Researcher: How does an antibody grip a surface that mixes charged loops with aromatic and aliphatic side chains, where burying a charge can cost more than packing gains? The target is a bacterial SpoU-type tRNA/rRNA methyltransferase domain-containing protein.

Target sequence: MRVKKITELNRLSVEEFKSEPKTPLIIVLDNVRSLNNIGSVFRTSDAFLVEAVYLCGITATPPNVEIHKTALGAENSVAWAYYSDTDQAVEELKKNGYTLCAVEQAQNSIMLDELQLDSTKKYAVILGNEVKGVQQDVVSRCDCCVEIPQYGTKHSLNVSVAAGMVIWEFSKQLK

Starting Fv: VH: QVQLVQSGAELKKPGSSVKVSCKASGYDFTYYFMNWVKQAPGQGLEWIGRILPYADSTHYNQDFKDKATLTVDKSTNTAYMELSSLRSEDTAVYYCAREYDEGLADWGQGTLVTVSS VL: DIQMTQSPSTLSASVGDRVTITCKASENIENYLSWYQQKPGKAPKLLIYGASKLQTGVPSRFSGSGSGTDFTLTISSLQPDDFATYYCGQIAVDPITFGQGTKVEVK

The two are predicted to dock like this:
Amino acid sequence: MRVKKITELNRLSVEEFKSEPKTPLIIVLDNVRSLNNIGSVFRTSDAFLVEAVYLCGITATPPNVEIHKTALGAENSVAWAYYSDTDQAVEELKKNGYTLCAVEQAQNSIMLDELQLDSTKKYAVILGNEVKGVQQDVVSRCDCCVEIPQYGTKHSLNVSVAAGMVIWEFSKQLK
Amino acid sequence: QVQLVQSGAELKKPGSSVKVSCKASGYDFTYYFMNWVKQAPGQGLEWIGRILPYADSTHYNQDFKDKATLTVDKSTNTAYMELSSLRSEDTAVYYCAREYDEGLADWGQGTLVTVSS
Amino acid sequence: DIQMTQSPSTLSASVGDRVTITCKASENIENYLSWYQQKPGKAPKLLIYGASKLQTGVPSRFSGSGSGTDFTLTISSLQPDDFATYYCGQIAVDPITFGQGTKVEVK
């Protein structure tokens, strides 16, 4: 087994990315505080052709040097929009026919490893504040809640790590 | 090299209003939250709210929701805070502060608002 | 709202002393805590963000530690320029809240 050289990877240009058909998946950041987490979500979203990242409330926007440090330019390829309140993003997504899934540890949640998506639908996945999680009002407006099963000593995952797991699983099922 | 230059001291009568300005330079004004902070004489710091110029998006401390109005003028890179129905307890120094690096990184010099009859 | 409680309220110290100020949050705020220095008649100045990260241009004698609910600002060897009031503040969730301040004064 040989590690591929960068020249062997055949990555899209930013212009090619913008015209490429996207996974019918939008990532919503509900009051995410960490600039490093925001940038990491952009980078993962670029990797899996995510349709857009919605930045809500206190969530900072590009351009930002600290976001760039983890996004590495993905904030220039992946489409994004800012919403003053996450409720506004939720209303827009419902209006446009998206199925909304909150990523939380909630009653009646669906475990990510048991999740079955409908490939004819388009989805928005909501990730929350590092301290408070996804706002309860937002969770209550979602069509489902997706939970990542955990068995260790910590109560929760880093939000960008959770985003990576969910983006992978959704992109795999929505191919 | 970030600079926030605030308007000068104000002496106001109860019941009137005041509009404090904060002119920003040295960074892209559009994409960073501008915060406002109150410090009453001899007291600590109290957060009033913030505005994101990109979307004219405001978030207020509930204690100031009926007192303060935050606006921006992107053409002049200036943030404004208007305080209405002034009372003696509104006497304070008011600061603008730019949010950066997950903190209030850059501060204006402060504007003293004195409310007296 | 997340309450921030500083200790002590006032601290008398001499140049060269090691100074420790504590800040306690009423709820877990992870590391979303900042420390500010304010001298009379001046605006606050950011010293530490993310609980332990030193702001550009701040002397290395300042350090921050802690996470969750308990945080500490340390000045390893107090200098004449360091007599001031110090505030902690959290930005994890709205409203942004500050401690009541710690005045460090000449002994």
């Amino acid at each position: 087994m040989r590690v591929k050289k960068i020249t062997e990877l055949n990555r899209l240009s930013v212009e090619e990315f913008k015209s490429e058909p996207k996974t019918p998946l939008i990532i919503v950041l509900d009051n995410v505080r960490s600039l490093n987490n925001i940038g990491s979500v952009f980078r993962t979203s670029d990797a899996f052709l995510v349709e857009a990242v919605y930045l809500c409330g206190i969530t900072a926007t590009p351009p930002n040097v600290e976001i760039h440090k983890t996004a590495l330019g993905a904030e220039n390829s992946v489409a994004w929009a800012y919403y003053s309140d996450t409720d506004q993003a939720v209303e827009e997504l419902k209006k446009n026919g998206y199925t909304l899934c909150a990523v939380e540890q909630a009653q009646n949640s669906i475990m990510l490893d048991e999740l079955q998506l409908d490939s004819t639908k388009k989805y928005a996945v909501i990730l929350g504040n590092e301290v408070k999680g996804v706002q309860q009002d937002v969770v209550s407006r979602c069509d489902c809640c997706v939970e990542i099963p955990q068995y260790g000593t910590k109560h929760s995952l880093n939000v960008s790590v959770a985003a990576g797991m969910v983006i992978w699983e959704f992109s795999k099922q929505l191919k | 090299q970030v600079q926030l230059v605030q308007s000068g001291a104000e002496l106001k009568k109860p019941g009137s209003s005041v509009k404090v300005s904060c002119k920003a330079s040295g960074y892209d004004f559009t994409y960073y939250f501008m915060n406002w902070v109150k410090q009453a004489p001899g007291q600590g710091l109290e957060w009033i709210g913030r505005i994101l110029p990109y979307a004219d998006s405001t978030h207020y401390n509930q204690d100031f929701k009926d007192k303060a109005t935050l606006t921006v003028d992107k053409s002049t890179n200036t943030a404004y805070m208007e305080l209405s129905s002034l009372r003696s307890e509104d006497t304070a120094v008011y600061y603008c502060a730019r949010e950066y690096d997950e903190g209030l990184a850059d501060w204006g010099q402060g504007t003293l608002v004195t409310v007296s009859s | 709202d997340i309450q921030m409680t500083q200790s002590p309220s006032t601290l008398s110290a001499s140049v060269g002393d090691r100074v420790t100020i504590t800040c306690k949050a009423s709820e877990n705020i992870e590391n979303y805590l900042s420390w500010y220095q304010q001298k009379p008649g001046k605006a606050p100045k950011l010293l530490i963000y993310g609980a332990s990260k030193l702001q550009t241009g701040v002397p290395s004698r300042f350090s921050g530690s802690g996470s969750g609910t308990d945080f500490t600002l340390t000045i390893s060897s107090l200098q004449p320029d360091d007599f001031a009031t110090y505030y902690c503040g959290q930005i994890a969730v709205d409203p942004i809240t500050f401690g009541q301040g710690t005045k460090v004064e000449v002994k």

Modeller: It has to match both shape and polarity. All structures and binding effects here are computed by a structure prediction model, not measured. Numbering is sequential along each chain.

Researcher: What does heavy-chain L52->F do? This CDR-H2 leucine rests against target Y82.

Modeller: It is predicted to improve binding, and the variant becomes the parent sequence. The ring keeps Y82 and reaches target T61, probably filling the space better, although heavy-chain S57 loses its Y82 packing and its hydrogen bond to target S84.

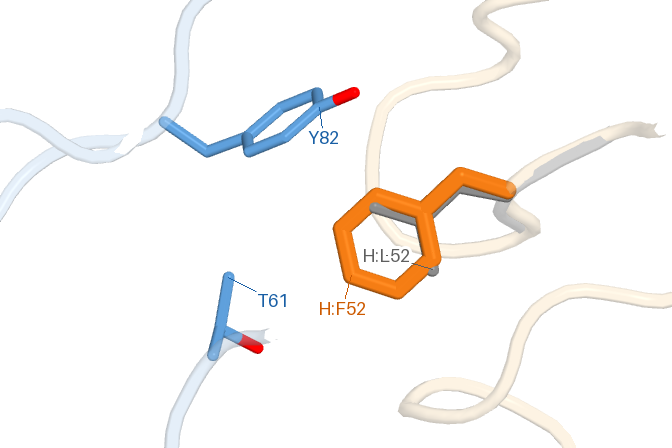
Heavy-chain L52->F beside target T61 and Y82, with the old side chain gray, the new one orange and target residues blue. The close-ups each come from a single predicted structure, whose polar contacts are dashed; a bond that most other predictions lack is treated as absent in the text.

Researcher: And heavy-chain F52->W with light-chain K53->T and V93->E? F52 touches target T61 and Y82, K53 has no steady partner, and V93 meets target K132.

Modeller: Predicted binding is far weaker, with no reliable pose. Tryptophan may be too bulky, but any of the swaps could be responsible.

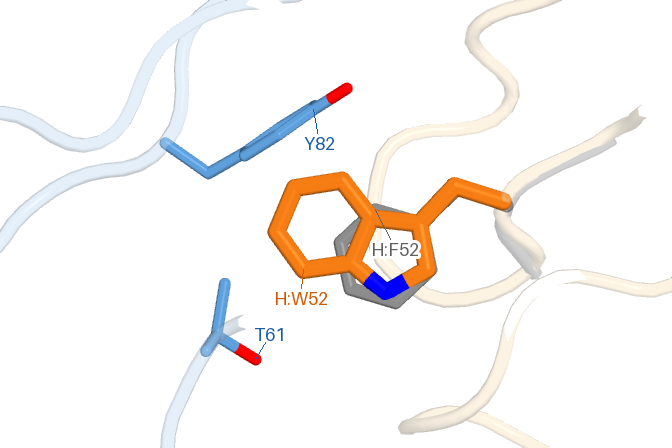
Heavy-chain F52->W, overlaid on the parent's pose, with target T61 and Y82.

Researcher: What about heavy-chain Y31->M and Y54->I with light-chain V93->Y? The tyrosines lie against target P63 and the W80/Y82 pair, respectively, and V93 against K132.

Modeller: The modelled interface deteriorates sharply, and the antibody cannot be placed confidently. Flat rings suit proline and aromatic partners, so removing them may matter, though V93->Y could too.

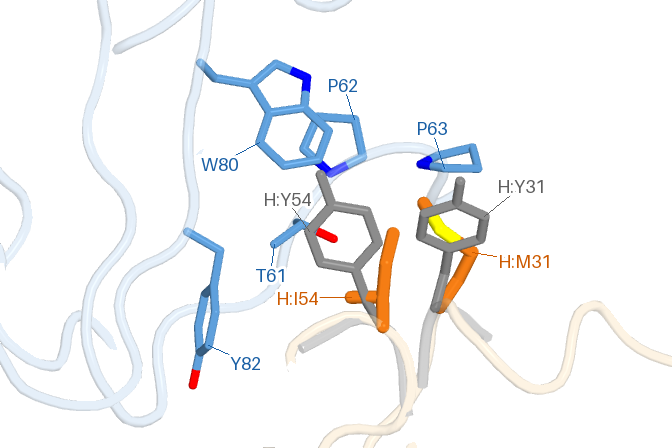
Heavy-chain Y31->M and Y54->I, overlaid on the parent's pose, with target T61, P62, P63, W80 and Y82.

Researcher: Take heavy-chain Y100->L with light-chain Y32->T and V93->I. Y100 grazes target V65 and E66, Y32 covers R33, S34, E130 and V131, and V93 touches K132.

Modeller: This variant is predicted to bind much more weakly. L100 only brushes target L35 and E66, I93 adds V131, and T32 has no steady contact. Heavy-chain contacts shift toward target P62 and N64, away from G57 and S84. Losing the broad light-chain ring is a plausible cause, though it isn't isolated.

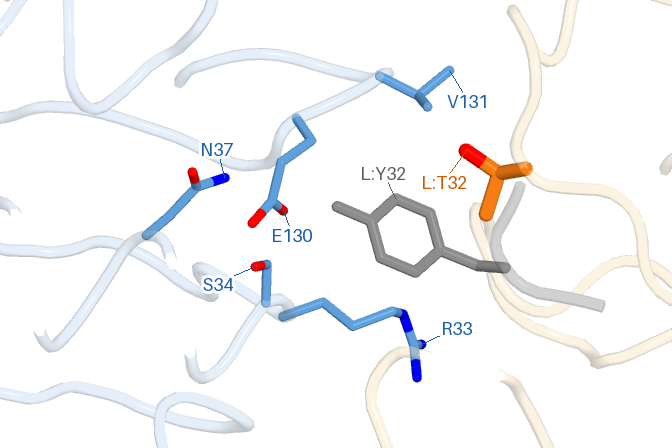
Light-chain Y32->T with target R33, S34, N37, E130 and V131.

Researcher: How about heavy-chain Y54->F, at target W80 and Y82, with light-chain E30->Q, at target E130 and V131?

Modeller: Predicted binding is essentially unchanged, so the parent sequence stays. F54 retains only W80, while Q30 keeps its packing and hydrogen-bonds to the E130 backbone. The tyrosine hydroxyl seems dispensable, unless the swaps offset each other.

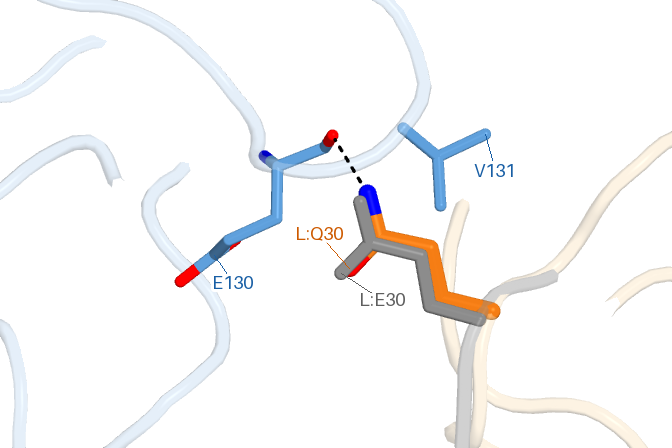
Light-chain E30->Q with target E130 and V131.

Researcher: And light-chain I91->V? This CDR-L3 residue lies against target R33 and hydrogen-bonds to it through its own backbone.

Modeller: The modelled interface is about as good, and I91 stays. Valine keeps the backbone bond but loses the packing, and heavy-chain E102 loses its bond to the target L35 backbone. Those lost contacts apparently contribute little.

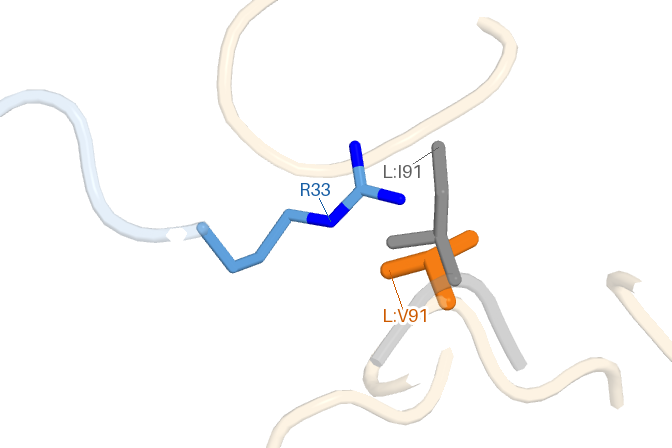
Light-chain I91->V with target R33.

Researcher: What happens with heavy-chain Y31->K and Y54->H, where the tyrosines meet target P63, W80 and Y82?

Modeller: The pair is predicted to impair binding severely, and no dependable pose emerges. A flexible cation and a smaller, polar ring may cover these largely nonpolar surfaces poorly.

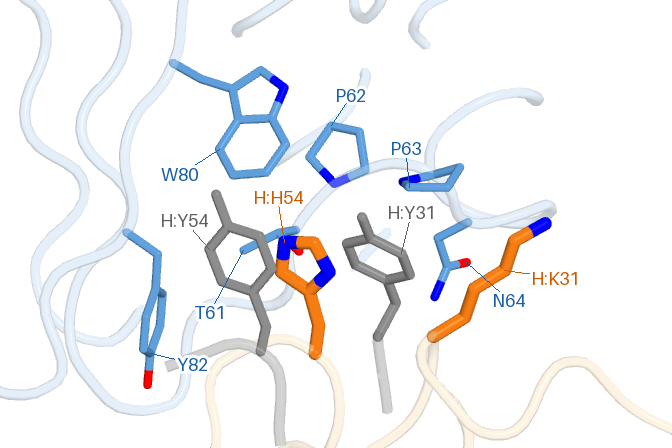
Heavy-chain Y31->K and Y54->H with target T61, P62, P63, N64, W80 and Y82.

Researcher: And heavy-chain F52->T alone, at target T61 and Y82?

Modeller: Predicted binding is much weaker, and the placement becomes uncertain. Threonine is probably too short and polar for a space that leucine fills adequately and phenylalanine better.

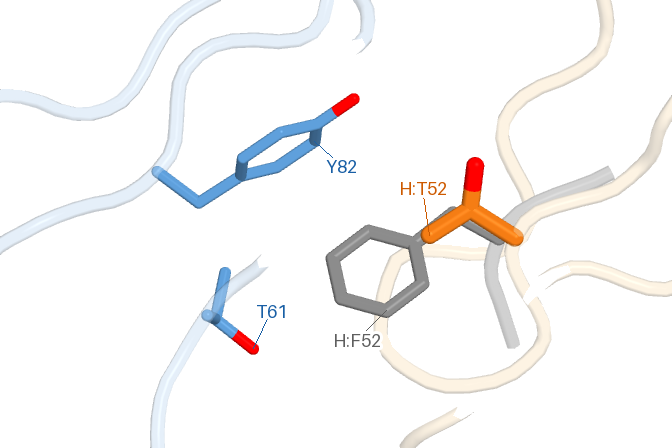
Heavy-chain F52->T with target T61 and Y82.

Researcher: Consider heavy-chain Y54->A and T58->A. Y54 contacts target W80 and Y82, while T58 only skims S84.

Modeller: The modelled interface deteriorates greatly. Neither alanine holds a steady contact, and heavy-chain S57 slips off S84. The missing ring is the likelier cause, since T58 touches so little.

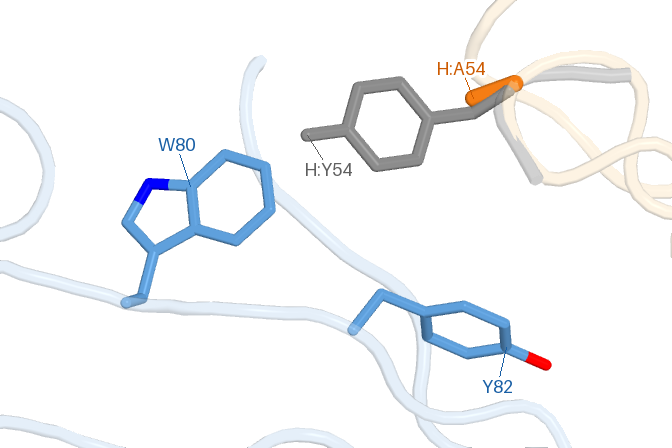
Heavy-chain Y54->A with target W80 and Y82.

Researcher: What of heavy-chain Y100->F with light-chain E27->T? Y100 brushes target V65 and E66, and E27 forms a salt bridge with target K132.

Modeller: Predicted binding hardly changes, and neither swap is kept. F100 settles against V65, T27 has no steady partner, and light-chain V93 replaces E30 against target V131. The salt bridge may be worth little, or the new packing may compensate.

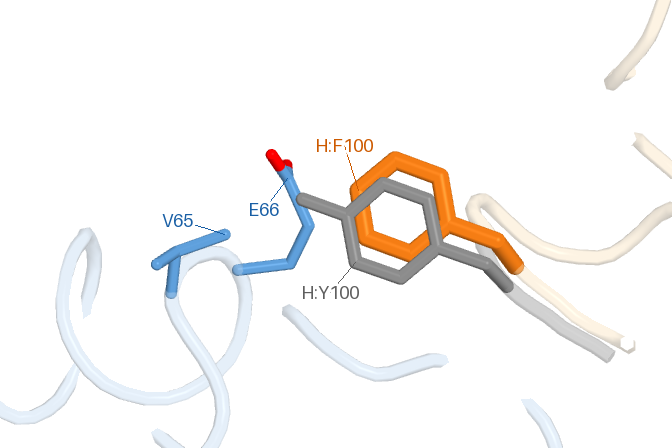
Heavy-chain Y100->F with target V65 and E66.

Researcher: And light-chain Y32->F with A92->V? Y32 spans target R33, S34, E130 and V131. A92 touches V131, and its backbone hydrogen-bonds to target N129.

Modeller: The variant is predicted to bind more tightly and becomes the parent sequence. V92 keeps both interactions and adds packing against R33. F32 gives up V131, which light-chain V93 now touches. Valine plausibly fills space beside the arginine's aliphatic stem, but the swaps aren't separated here.

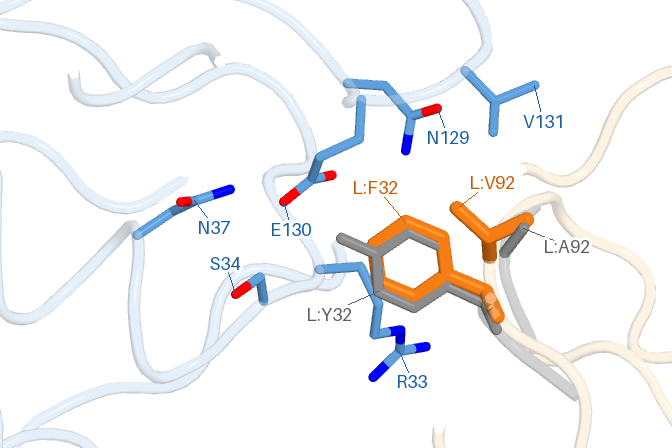
Light-chain Y32->F and A92->V with target R33, S34, N37, N129, E130 and V131.

Researcher: What about light-chain D94->I? The aspartate makes only glancing contact with target I58.

Modeller: It is predicted to impair binding greatly. I94 and heavy-chain R50 both pack against I58, but heavy-chain E102 leaves target L35 and light-chain V93 leaves V131. Added hydrophobic contact is no guarantee of improvement. The aspartate may support the loop's shape or balance nearby positive charge, though the contacts don't establish that.

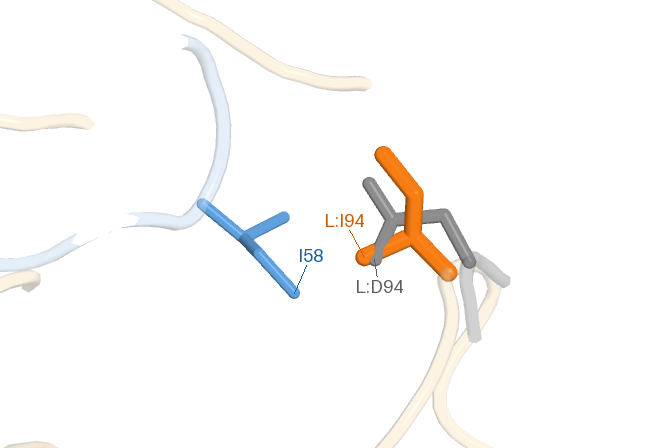
Light-chain D94->I with target I58.

Researcher: How do heavy-chain S57->A and A105->L fare with light-chain F32->Y? S57 touches target S84, A105 has no steady partner, and F32 meets R33, S34 and E130.

Modeller: Predicted binding is stronger, making this the parent sequence. A57 touches both Y82 and S84, L105 still has no steady contact, and the restored Y32 keeps only E130. CDR-H3 contacts rearrange: heavy-chain Y100 packs against and hydrogen-bonds to target E66, while D101 replaces E102 against target L35. Alanine may suit the nonpolar ring of Y82, and L105 may act indirectly, but no single swap can be credited.

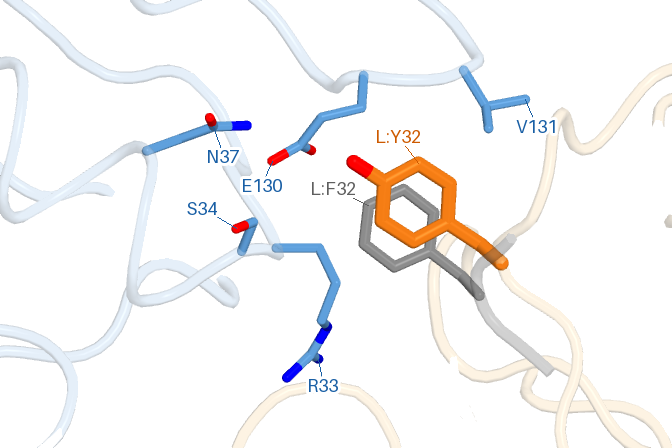
Light-chain F32->Y with target R33, S34, N37, E130 and V131.

Researcher: And heavy-chain A55->L, where alanine sits against target Y82?

Modeller: The variant is predicted to bind more weakly. Leucine touches the same residue and gains no other partner. Crowding is possible, but the contacts don't explain the loss.

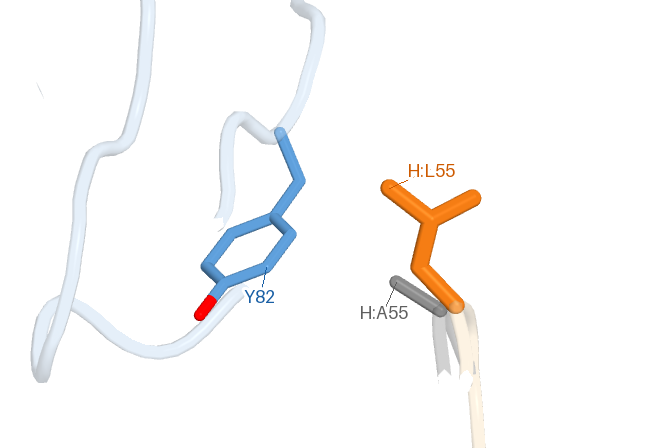
Heavy-chain A55->L with target Y82.

Researcher: What about heavy-chain F52->L and H59->D with light-chain I91->F? F52 contacts target T61 and Y82, H59 touches G57 and hydrogen-bonds to the S84 backbone, and I91 packs against and bonds to R33.

Modeller: Predicted binding is far weaker, without a trustworthy pose. The starting design accommodates L52, so the other swaps are more suspect. Aspartate may not replace histidine's interactions, and phenylalanine may crowd R33.

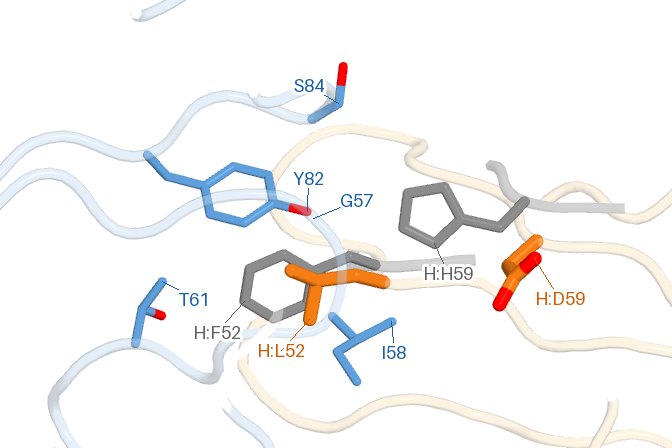
Heavy-chain H59->D and F52->L with target G57, I58, T61, Y82 and S84.

Researcher: Which design comes out best overall?

Modeller: The one carrying heavy-chain L52->F, S57->A and A105->L with light-chain A92->V. It is predicted to bind far more tightly than the start, with a confidently modelled interface.

Its sequence: VH: QVQLVQSGAELKKPGSSVKVSCKASGYDFTYYFMNWVKQAPGQGLEWIGRIFPYADATHYNQDFKDKATLTVDKSTNTAYMELSSLRSEDTAVYYCAREYDEGLLDWGQGTLVTVSS VL: DIQMTQSPSTLSASVGDRVTITCKASENIENYLSWYQQKPGKAPKLLIYGASKLQTGVPSRFSGSGSGTDFTLTISSLQPDDFATYYCGQIVVDPITFGQGTKVEVK

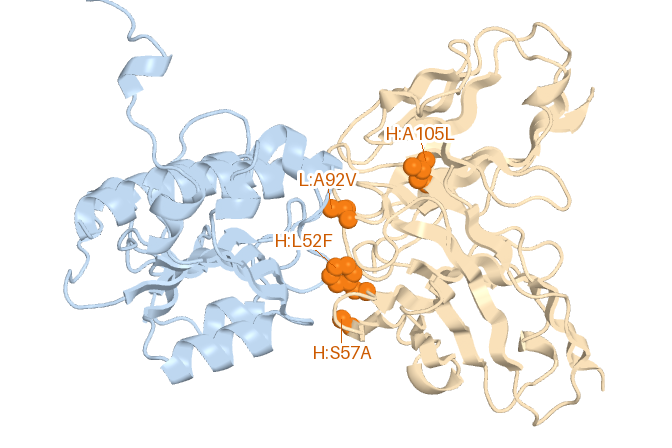
The whole final complex, with the target pale blue, the binder pale orange and side chains that differ from the start as orange spheres.

Researcher: So what does this target want from a binder?

Modeller: The predictions favor aromatic cover around target T61, W80 and Y82: phenylalanine at heavy-chain 52, where the evidence is cleanest, and tyrosine or phenylalanine at 54, with small residues at 55 and 57. The best design also keeps heavy-chain Y31 on target P63, F33 on I58 and A60, H59 at the S84 backbone, and Y100 on E66.

Around target R33 and N129 to K132, they favor a ring at light-chain 32 and modest aliphatic side chains at 91 to 93, with the backbones of 91 and 92 supplying hydrogen bonds. Heavy-chain E99 pairs with R33, though its importance is untested, while the light-chain E27 salt bridge looks negotiable.

The swaps to avoid, on these predictions, are threonine at heavy-chain 52, leucine at heavy-chain 55 and isoleucine for light-chain D94. Removing the tyrosine rings at heavy-chain 31 and 54 or light-chain 32 also looks risky, though that evidence comes only from combined swaps.